# Side-chain replacements in a minibinder against a Flavobacteriales PLAT domain-containing protein

Target sequence: MKEELKGPEVKDVYVAVVQEAGENDVMVYNVYVINDSEDILEQVLVTSKGYATSENTGEKIETTTLRKDLGGLIPYSAQKIEPIMEDVMALNNEYWVSFWIGNKMYDKKFIFLSESIKEENFVTVPVLALKGVMVG

Starting binder sequence: NLSEEELDAKFKEYAYAIHIAENFGDAEKGRKIYEEGLKEYDDPDFRENLKEAYEFILEFIKRLNQ

Co-folded model of the target and the binder:
């Protein structure tokens, strides 16, 4: 075959937690995959979980694992993974994203550390032009 | 007998299906799709590339589940 199946480094693909207006001026938080590239991403699969370690006991806490098939993601677009609640945002939140560009598969782990999803860390997220925390 | 372009399309068909099956925890389905692809096409490059794709997907799933 023509190419290695391990693709090059993942570039211009991000995961972001954005703040949006919901119903009745209530602000909500949603997590997105952002394709800020000119490539078509095919078969975008996301696996996510939240986790924490108790400072007092050293116990590890984990959420249920979410798995989602987002399908294709055209250039310069974004797609919502899930809404996220503030109590879950307080955990470490890990998002594994995998997809294909042609016959090359890519994967990348994106991590939002606990305490990192807060307004002082907000940026304007590319493609969406909304405020949030972006990793990648 | 298939062209390089047609074999590439078939590679994607099998590799993408394996990716979905494995990511959603259906390892038996992933293995069956892989084995079917190897039986259907005896082109040496196709078989090598599908094997590499399958191994890469399995390694990704292993990392994912750690």

The target was a PLAT domain-containing protein from Flavobacteriales, possibly a single domain of it. The site lay mainly on strands, which carried Leu45 to Thr47, Arg67 to Asp69, Trp96, Ser98, Trp100, Met105 and Asp107, while loops supplied Glu42, Gln43, Gly102 and Asn103. The 66-residue binder met this surface with helices 1 and 3.

All structures and binding changes described here were computed, not measured. Each variant was made from and compared with the working design, meaning the best design up to that point.

## Helix 1 and a binder loop

The first replacement was Tyr16Trp, in helix 1. The binder's tyrosine lay against target Glu42, Gln43 and Trp100 and formed hydrogen bonds with Glu42, Gln43 and the backbone of Gly102. The predicted interface was about as good as before, and the starting sequence remained the working design. Tryptophan covered the same three residues without the hydrogen bonds, and binder Ile20 lost contact with target Gln43. Packing by the larger ring may have made up for the missing bonds.

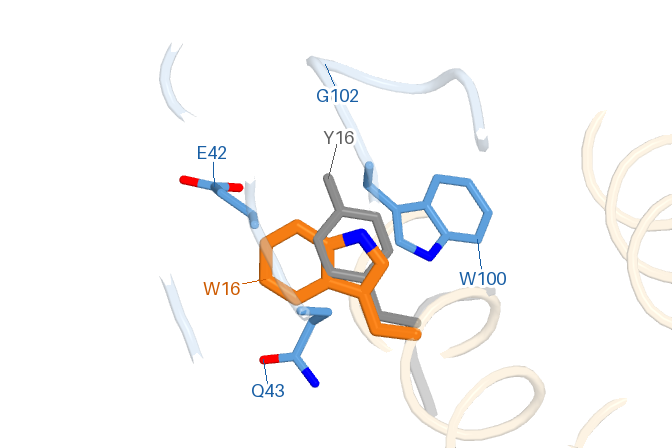
Tyr16Trp is shown with the old side chain in gray, the new one in orange, and target Glu42, Gln43, Trp100 and Gly102 in blue. Only one of the repeated predictions is pictured each time, with dashes for its possible hydrogen bonds; only those that persist from model to model count as bonds in the text.

The next variant combined Ala17Asn in helix 1 with Asp42Lys in a binder loop. Neither original residue had a steady contact with the target. Predicted engagement with the target intensified, and this variant became the working design. The new residues made no steady contact either, so the contacts did not explain the gain, and neither replacement could be credited alone.

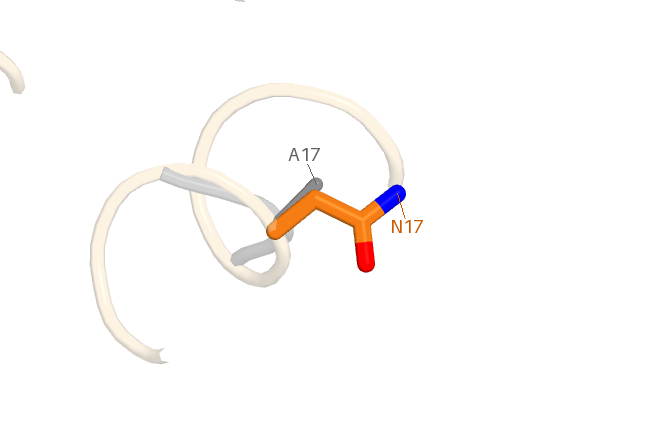
Ala17Asn is shown with no target residue near enough to be drawn.

## Helix 1 over target Leu45 and Trp100

His19Ala removed a helix 1 imidazole that rested against target Leu45, Ser98, Trp100 and Met105 and formed hydrogen bonds with Ser98 and Trp100. The model suggested that this severely hindered recognition of the target, and His19 was kept. The variant could not be placed on the target with confidence. A methyl group presumably could neither fill the space left by the ring nor satisfy its polar partners.

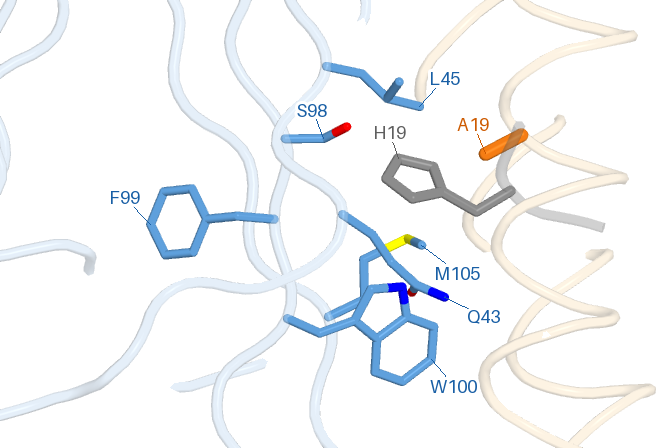
His19Ala is shown among target Leu45, Ser98, Trp100 and Met105.

His19Leu put an aliphatic side chain of roughly similar size in place of the same histidine, beside target Ser98 and Trp100. The replacement was predicted to be strongly unfavorable for binding and was not carried forward. No reliable arrangement of the complex emerged. Together with the alanine result, this suggested that bulk was insufficient and that the position depended on a flat ring, hydrogen bonding or both.

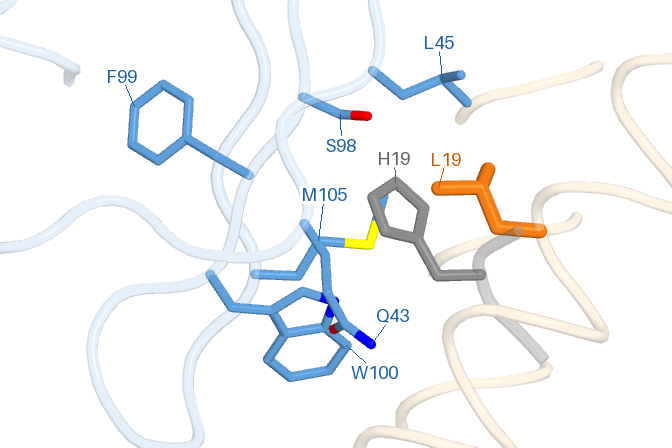
His19Leu is shown with target Gln43, Leu45, Ser98, Trp100 and Met105.

Tyr16His and Asn23Trp were then made together in helix 1. Tyr16 contacted target Glu42, Gln43, Trp100 and Gly102, while Asn23 touched target Leu45 and made a backbone hydrogen bond to Arg67. Computed binding dropped sharply, and the working design stood.

His16 still packed against Gln43 and Trp100 but no longer reached Glu42 or Gly102. Trp23 kept the asparagine's contacts, spread over target Val46, Thr47, Trp96 and Ser98, and bonded to the Val46 backbone. Elsewhere, binder Lys12 left Gly102 for a salt bridge with Glu42, binder Asn65 bonded to Arg67, and binder His19 and Phe60 both stopped packing against Ser98. The indole may have crowded its neighbors, or the shorter residue at position 16 may have loosened the hold on the target loops, but the two effects could not be separated.

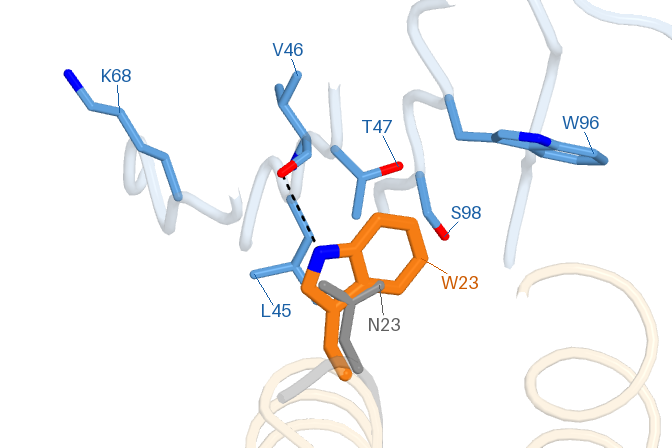
Asn23Trp is shown against target Leu45, Val46, Thr47, Trp96 and Ser98.

## Helix 3 beside target Trp96 and Asp107

Arg63Phe replaced a helix 3 arginine that leaned on target Trp96 and formed a salt bridge with Asp107. Binding was tentatively predicted to be much reduced, so arginine was retained. The model gave no dependable placement for the variant. Loss of the charge pair was a plausible cause, since a phenyl ring could in principle pack against tryptophan but offered nothing comparable to a carboxylate.

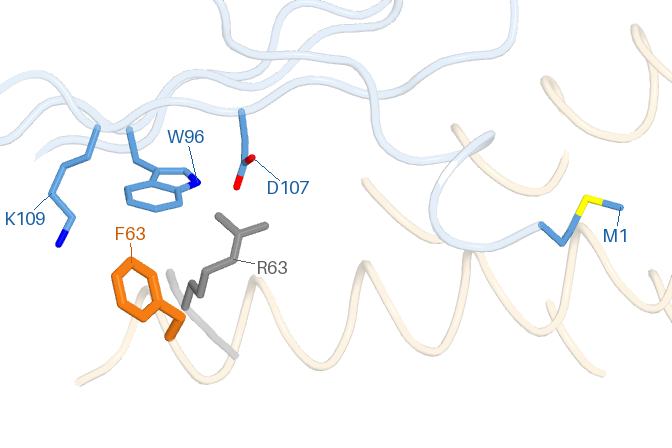
Arg63Phe is shown near target Trp96, Asp107 and Lys109.

Phe60Leu, one turn earlier in the helix, removed a ring that spanned target Trp96, Ser98, Met105 and Asp107. The modelled interface was far worse than that of the working design, and the variant was set aside. Its position on the target was too uncertain for contacts to be assigned. Leucine preserved hydrophobicity, so the breadth and flatness of the aromatic ring probably mattered on this stretch of sheet.

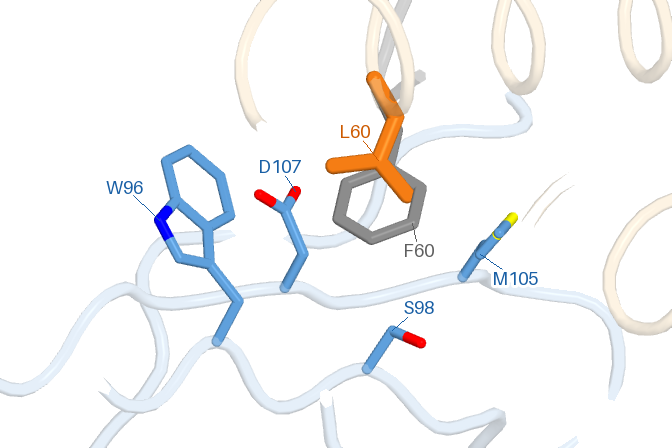
Phe60Leu is shown over target Trp96, Ser98, Met105 and Asp107.

## Helix 1 at the target loops

Tyr16Glu introduced an acid where the tyrosine had packed against target Glu42, Gln43 and Trp100 and bonded to Glu42 and Gly102. The variant's predicted engagement with the target faded, and Tyr16 stayed. Glutamate still touched Gln43 and Trp100, with a backbone hydrogen bond to Gln43, but it lost the Gly102 bond and brought a negative charge close to Glu42. Repulsion likely contributed to the decline, even though binder Lys12 shifted from Gly102 to pair with Glu42.

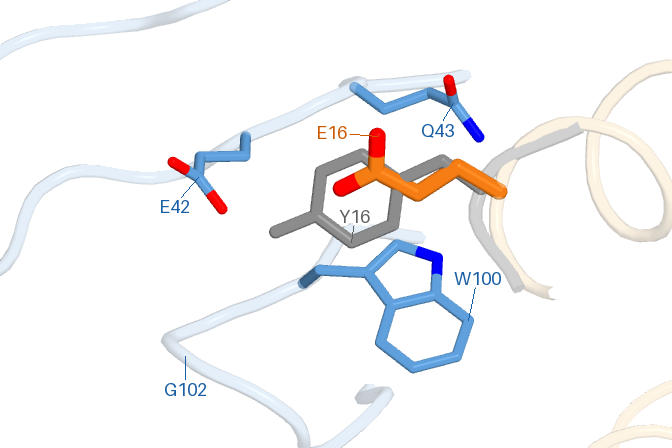
Tyr16Glu is shown beside target Glu42, Gln43, Trp100 and Gly102.

Asp8Thr altered a residue early in helix 1 that only grazed target Asn103 in the working design. The model suggested that recognition of the target was greatly hindered, and the replacement was dropped. No trustworthy complex was obtained, and so light a contact did not explain so large a loss. Threonine, being branched at the beta carbon, may have suited the helix poorly, or the lost charge may have mattered.

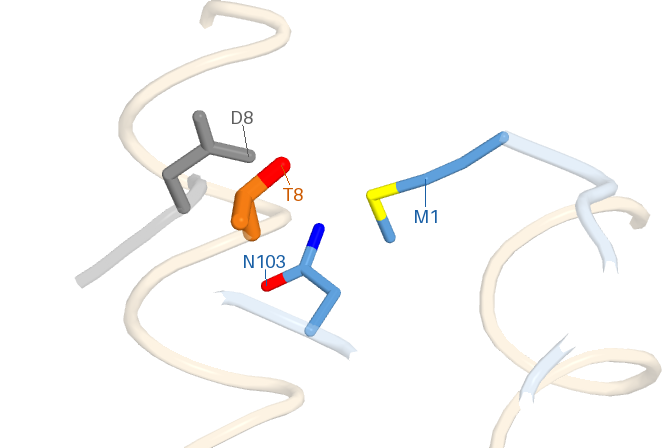
Asp8Thr is shown with target Met1 and Asn103.

## The target strands carrying Leu45, Thr47 and Arg67

Leu64Asp changed a leucine near the end of helix 3 that sat against target Thr47 and Trp96. It was computed to be highly unfavorable for binding, and leucine was kept. The prediction did not settle on a binding mode. A short, charged side chain was probably a poor match for the tryptophan surface, where it would have had to shed water while giving up the leucine's nonpolar packing.

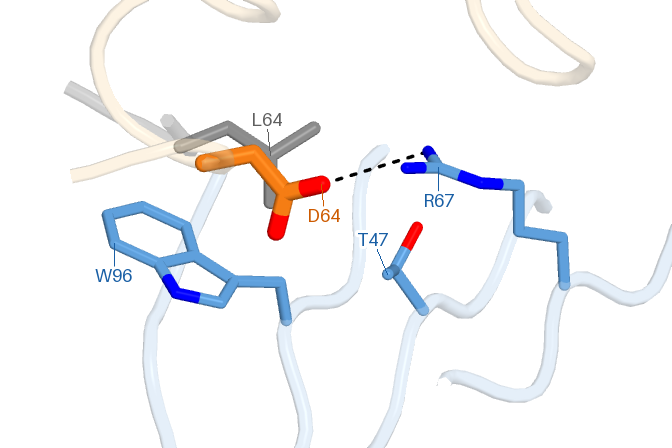
Leu64Asp is shown near target Thr47, Arg67 and Trp96.

Phe24Ile replaced a helix 1 ring that lay along target Arg67, Lys68 and Asp69. Predicted binding fell steeply, leaving the working design unchanged. The isoleucine's contacts could not be established with any confidence. Although these target residues were charged, their backbone and side-chain carbons offered a packing surface, which a flat ring may have covered better than a shorter, branched group.

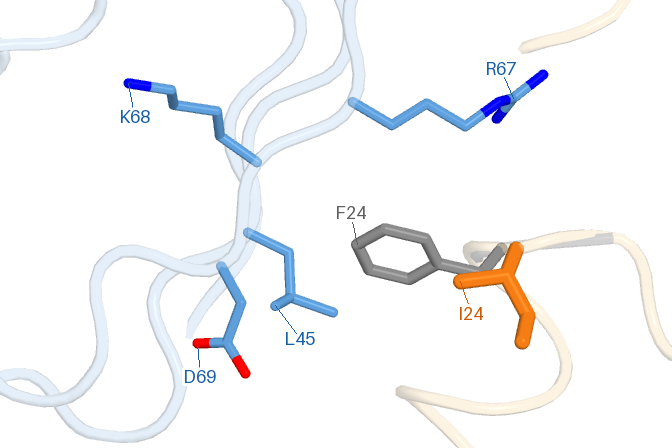
Phe24Ile is shown with the variant laid onto the earlier design's pose, beside target Leu45, Arg67, Lys68 and Asp69.

Ile20Tyr enlarged a helix 1 residue whose only target contact in the working design was Leu45. Binding was tentatively predicted to improve, and the variant became the working design, with Asn17 and Lys42 still in place. Tyrosine kept the Leu45 contact and also reached target Gln43 and Asp69, while binder Phe24 gained a contact with Leu45. The longer aromatic side chain appeared to bridge a loop and a strand. It formed no hydrogen bond with the target, which made added packing the likelier explanation.

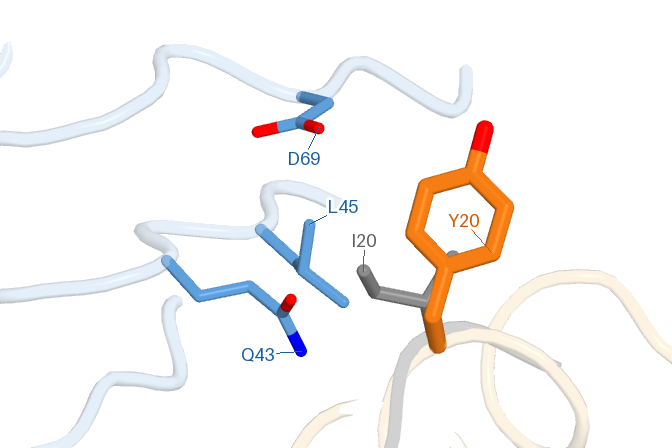
Ile20Tyr is shown with target Gln43, Leu45 and Asp69.

Asn23Phe replaced the helix 1 asparagine that touched target Leu45 and made a backbone hydrogen bond to Arg67. The computed interface was better than that of the working design, and the replacement was carried forward. Phenylalanine preserved the backbone bond and packed across target Leu45, Val46, Thr47 and Arg67. Binder Tyr20 and Phe24 gave up their Leu45 contacts, Phe24 picked up Asp69, and binder Asn65 bonded to Arg67.

The ring probably covered strand surface that the small amide had left open. Unlike the earlier tryptophan, it did not extend to target Trp96 and Ser98, although that comparison was clouded by the accompanying Tyr16His.

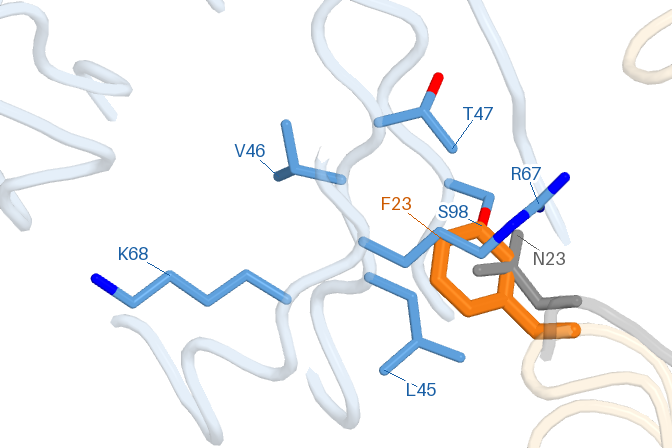
Asn23Phe is shown against target Leu45, Val46, Thr47 and Arg67.

## Around target Met105, Trp100 and Glu42

Phe56Met exchanged a helix 3 ring that touched target Pro8 and Met105 for a flexible thioether. The model suggested that recognition of the target was essentially unaffected, and Phe56 was retained. Methionine contacted target Leu5 instead, and binder Ile57 gained a contact with target Trp100. One set of nonpolar contacts seemed to have substituted for another.

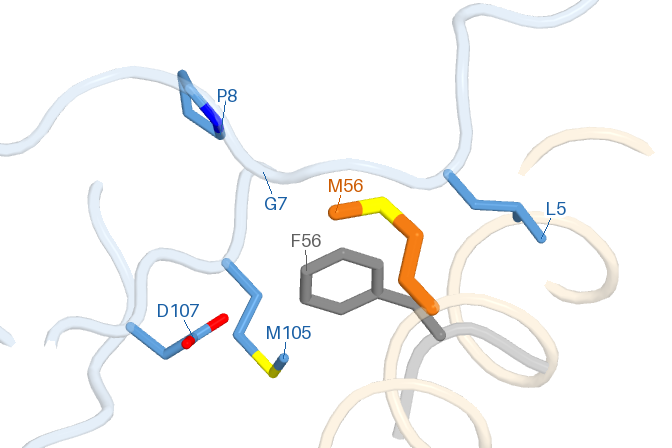
Phe56Met is shown near target Leu5, Pro8 and Met105.

Tyr16Arg placed a positive charge at the helix 1 position where tyrosine contacted target Glu42, Gln43, Trp100 and Gly102. It was predicted to be about neutral for binding, so the working design kept tyrosine. Arginine reproduced the packing and the hydrogen bonds to Gln43 and Gly102, and it formed a salt bridge with Glu42, while binder Tyr20 lost its Gln43 contact. The charge pair brought no evident net gain. Across the variants, position 16 appeared to accept large side chains that could pack against Glu42 without repelling it.

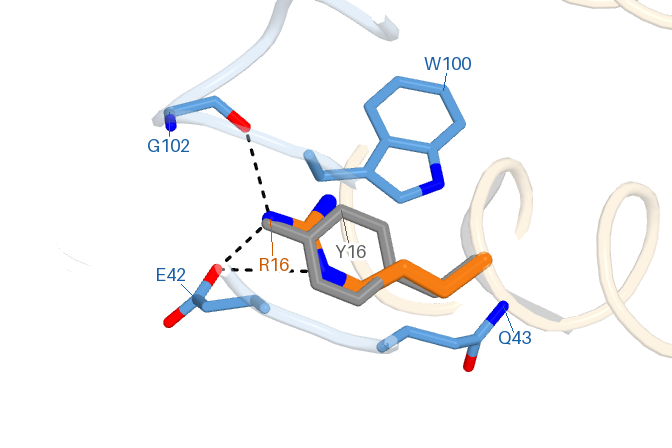
Tyr16Arg is shown with target Glu42, Gln43, Trp100 and Gly102.

Phe11Trp in helix 1 was combined with Phe60Val in helix 3. Phe11 touched target Asn103, and Phe60 covered target Trp96, Ser98, Met105 and Asp107. Modelled binding dropped, and neither replacement was adopted. Trp11 added contacts with target Leu5 and Trp100, and binder Phe56 reached target Lys6, but Val60 lost Trp96 and Ser98. A cost from shrinking position 60 would have agreed with the Phe60Leu result, although this variant did not isolate either replacement.

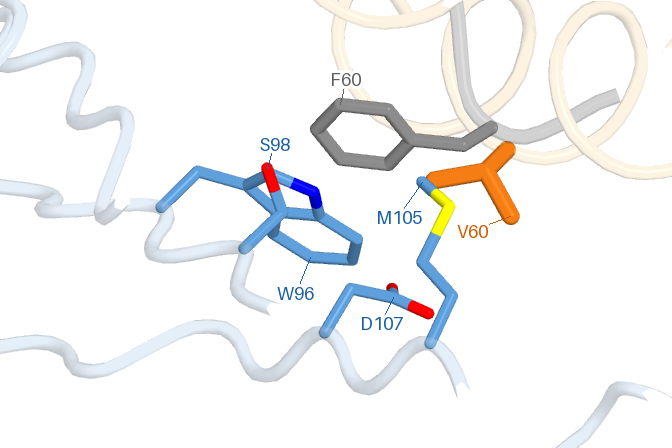
Phe60Val is shown over target Trp96, Ser98, Met105 and Asp107.

## The whole interface

The best design overall carried Ala17Asn, Ile20Tyr, Asn23Phe and Asp42Lys. It ranked far above the starting design in predicted binding, and its interface was modelled with confidence.

Final binder sequence: NLSEEELDAKFKEYAYNIHYAEFFGDAEKGRKIYEEGLKEYKDPDFRENLKEAYEFILEFIKRLNQ

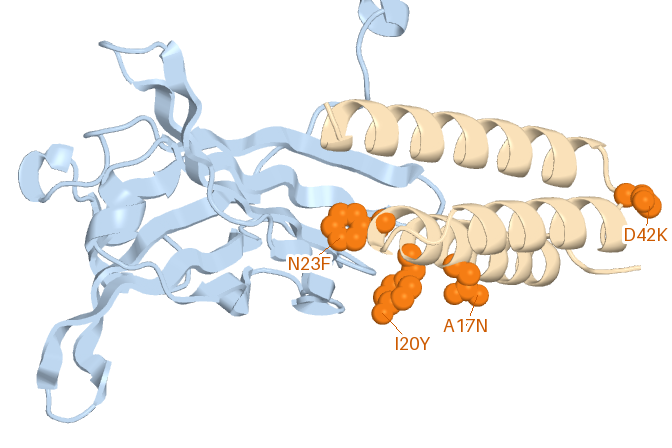
The final complex is shown with the target in pale blue, the binder in pale orange, and the side chains that differ from the start as orange spheres.

The predictions favored a binder that laid aromatic side chains across the target's strands and kept a few specific polar contacts. On helix 1, this meant histidine at 19, hydrogen-bonded to target Ser98 and Trp100, with tyrosine at 20 and phenylalanines at 23 and 24 covering Gln43, Leu45 to Thr47 and Arg67 to Asp69. On helix 3, it meant phenylalanine at 60 and leucine at 64 against target Trp96, and arginine at 63 paired with Asp107. Position 16 accepted tyrosine, tryptophan or arginine, and position 56 phenylalanine or methionine. Binder Asp8 and the combination of Asn17 and Lys42 were also favored, for reasons the contacts left unclear.

The predictions argued against aliphatic substitutes for the rings at 19, 24 and 60, acids at 16 or 64, threonine at 8, the pairing of His16 with Trp23, and loss of the salt bridge at 63.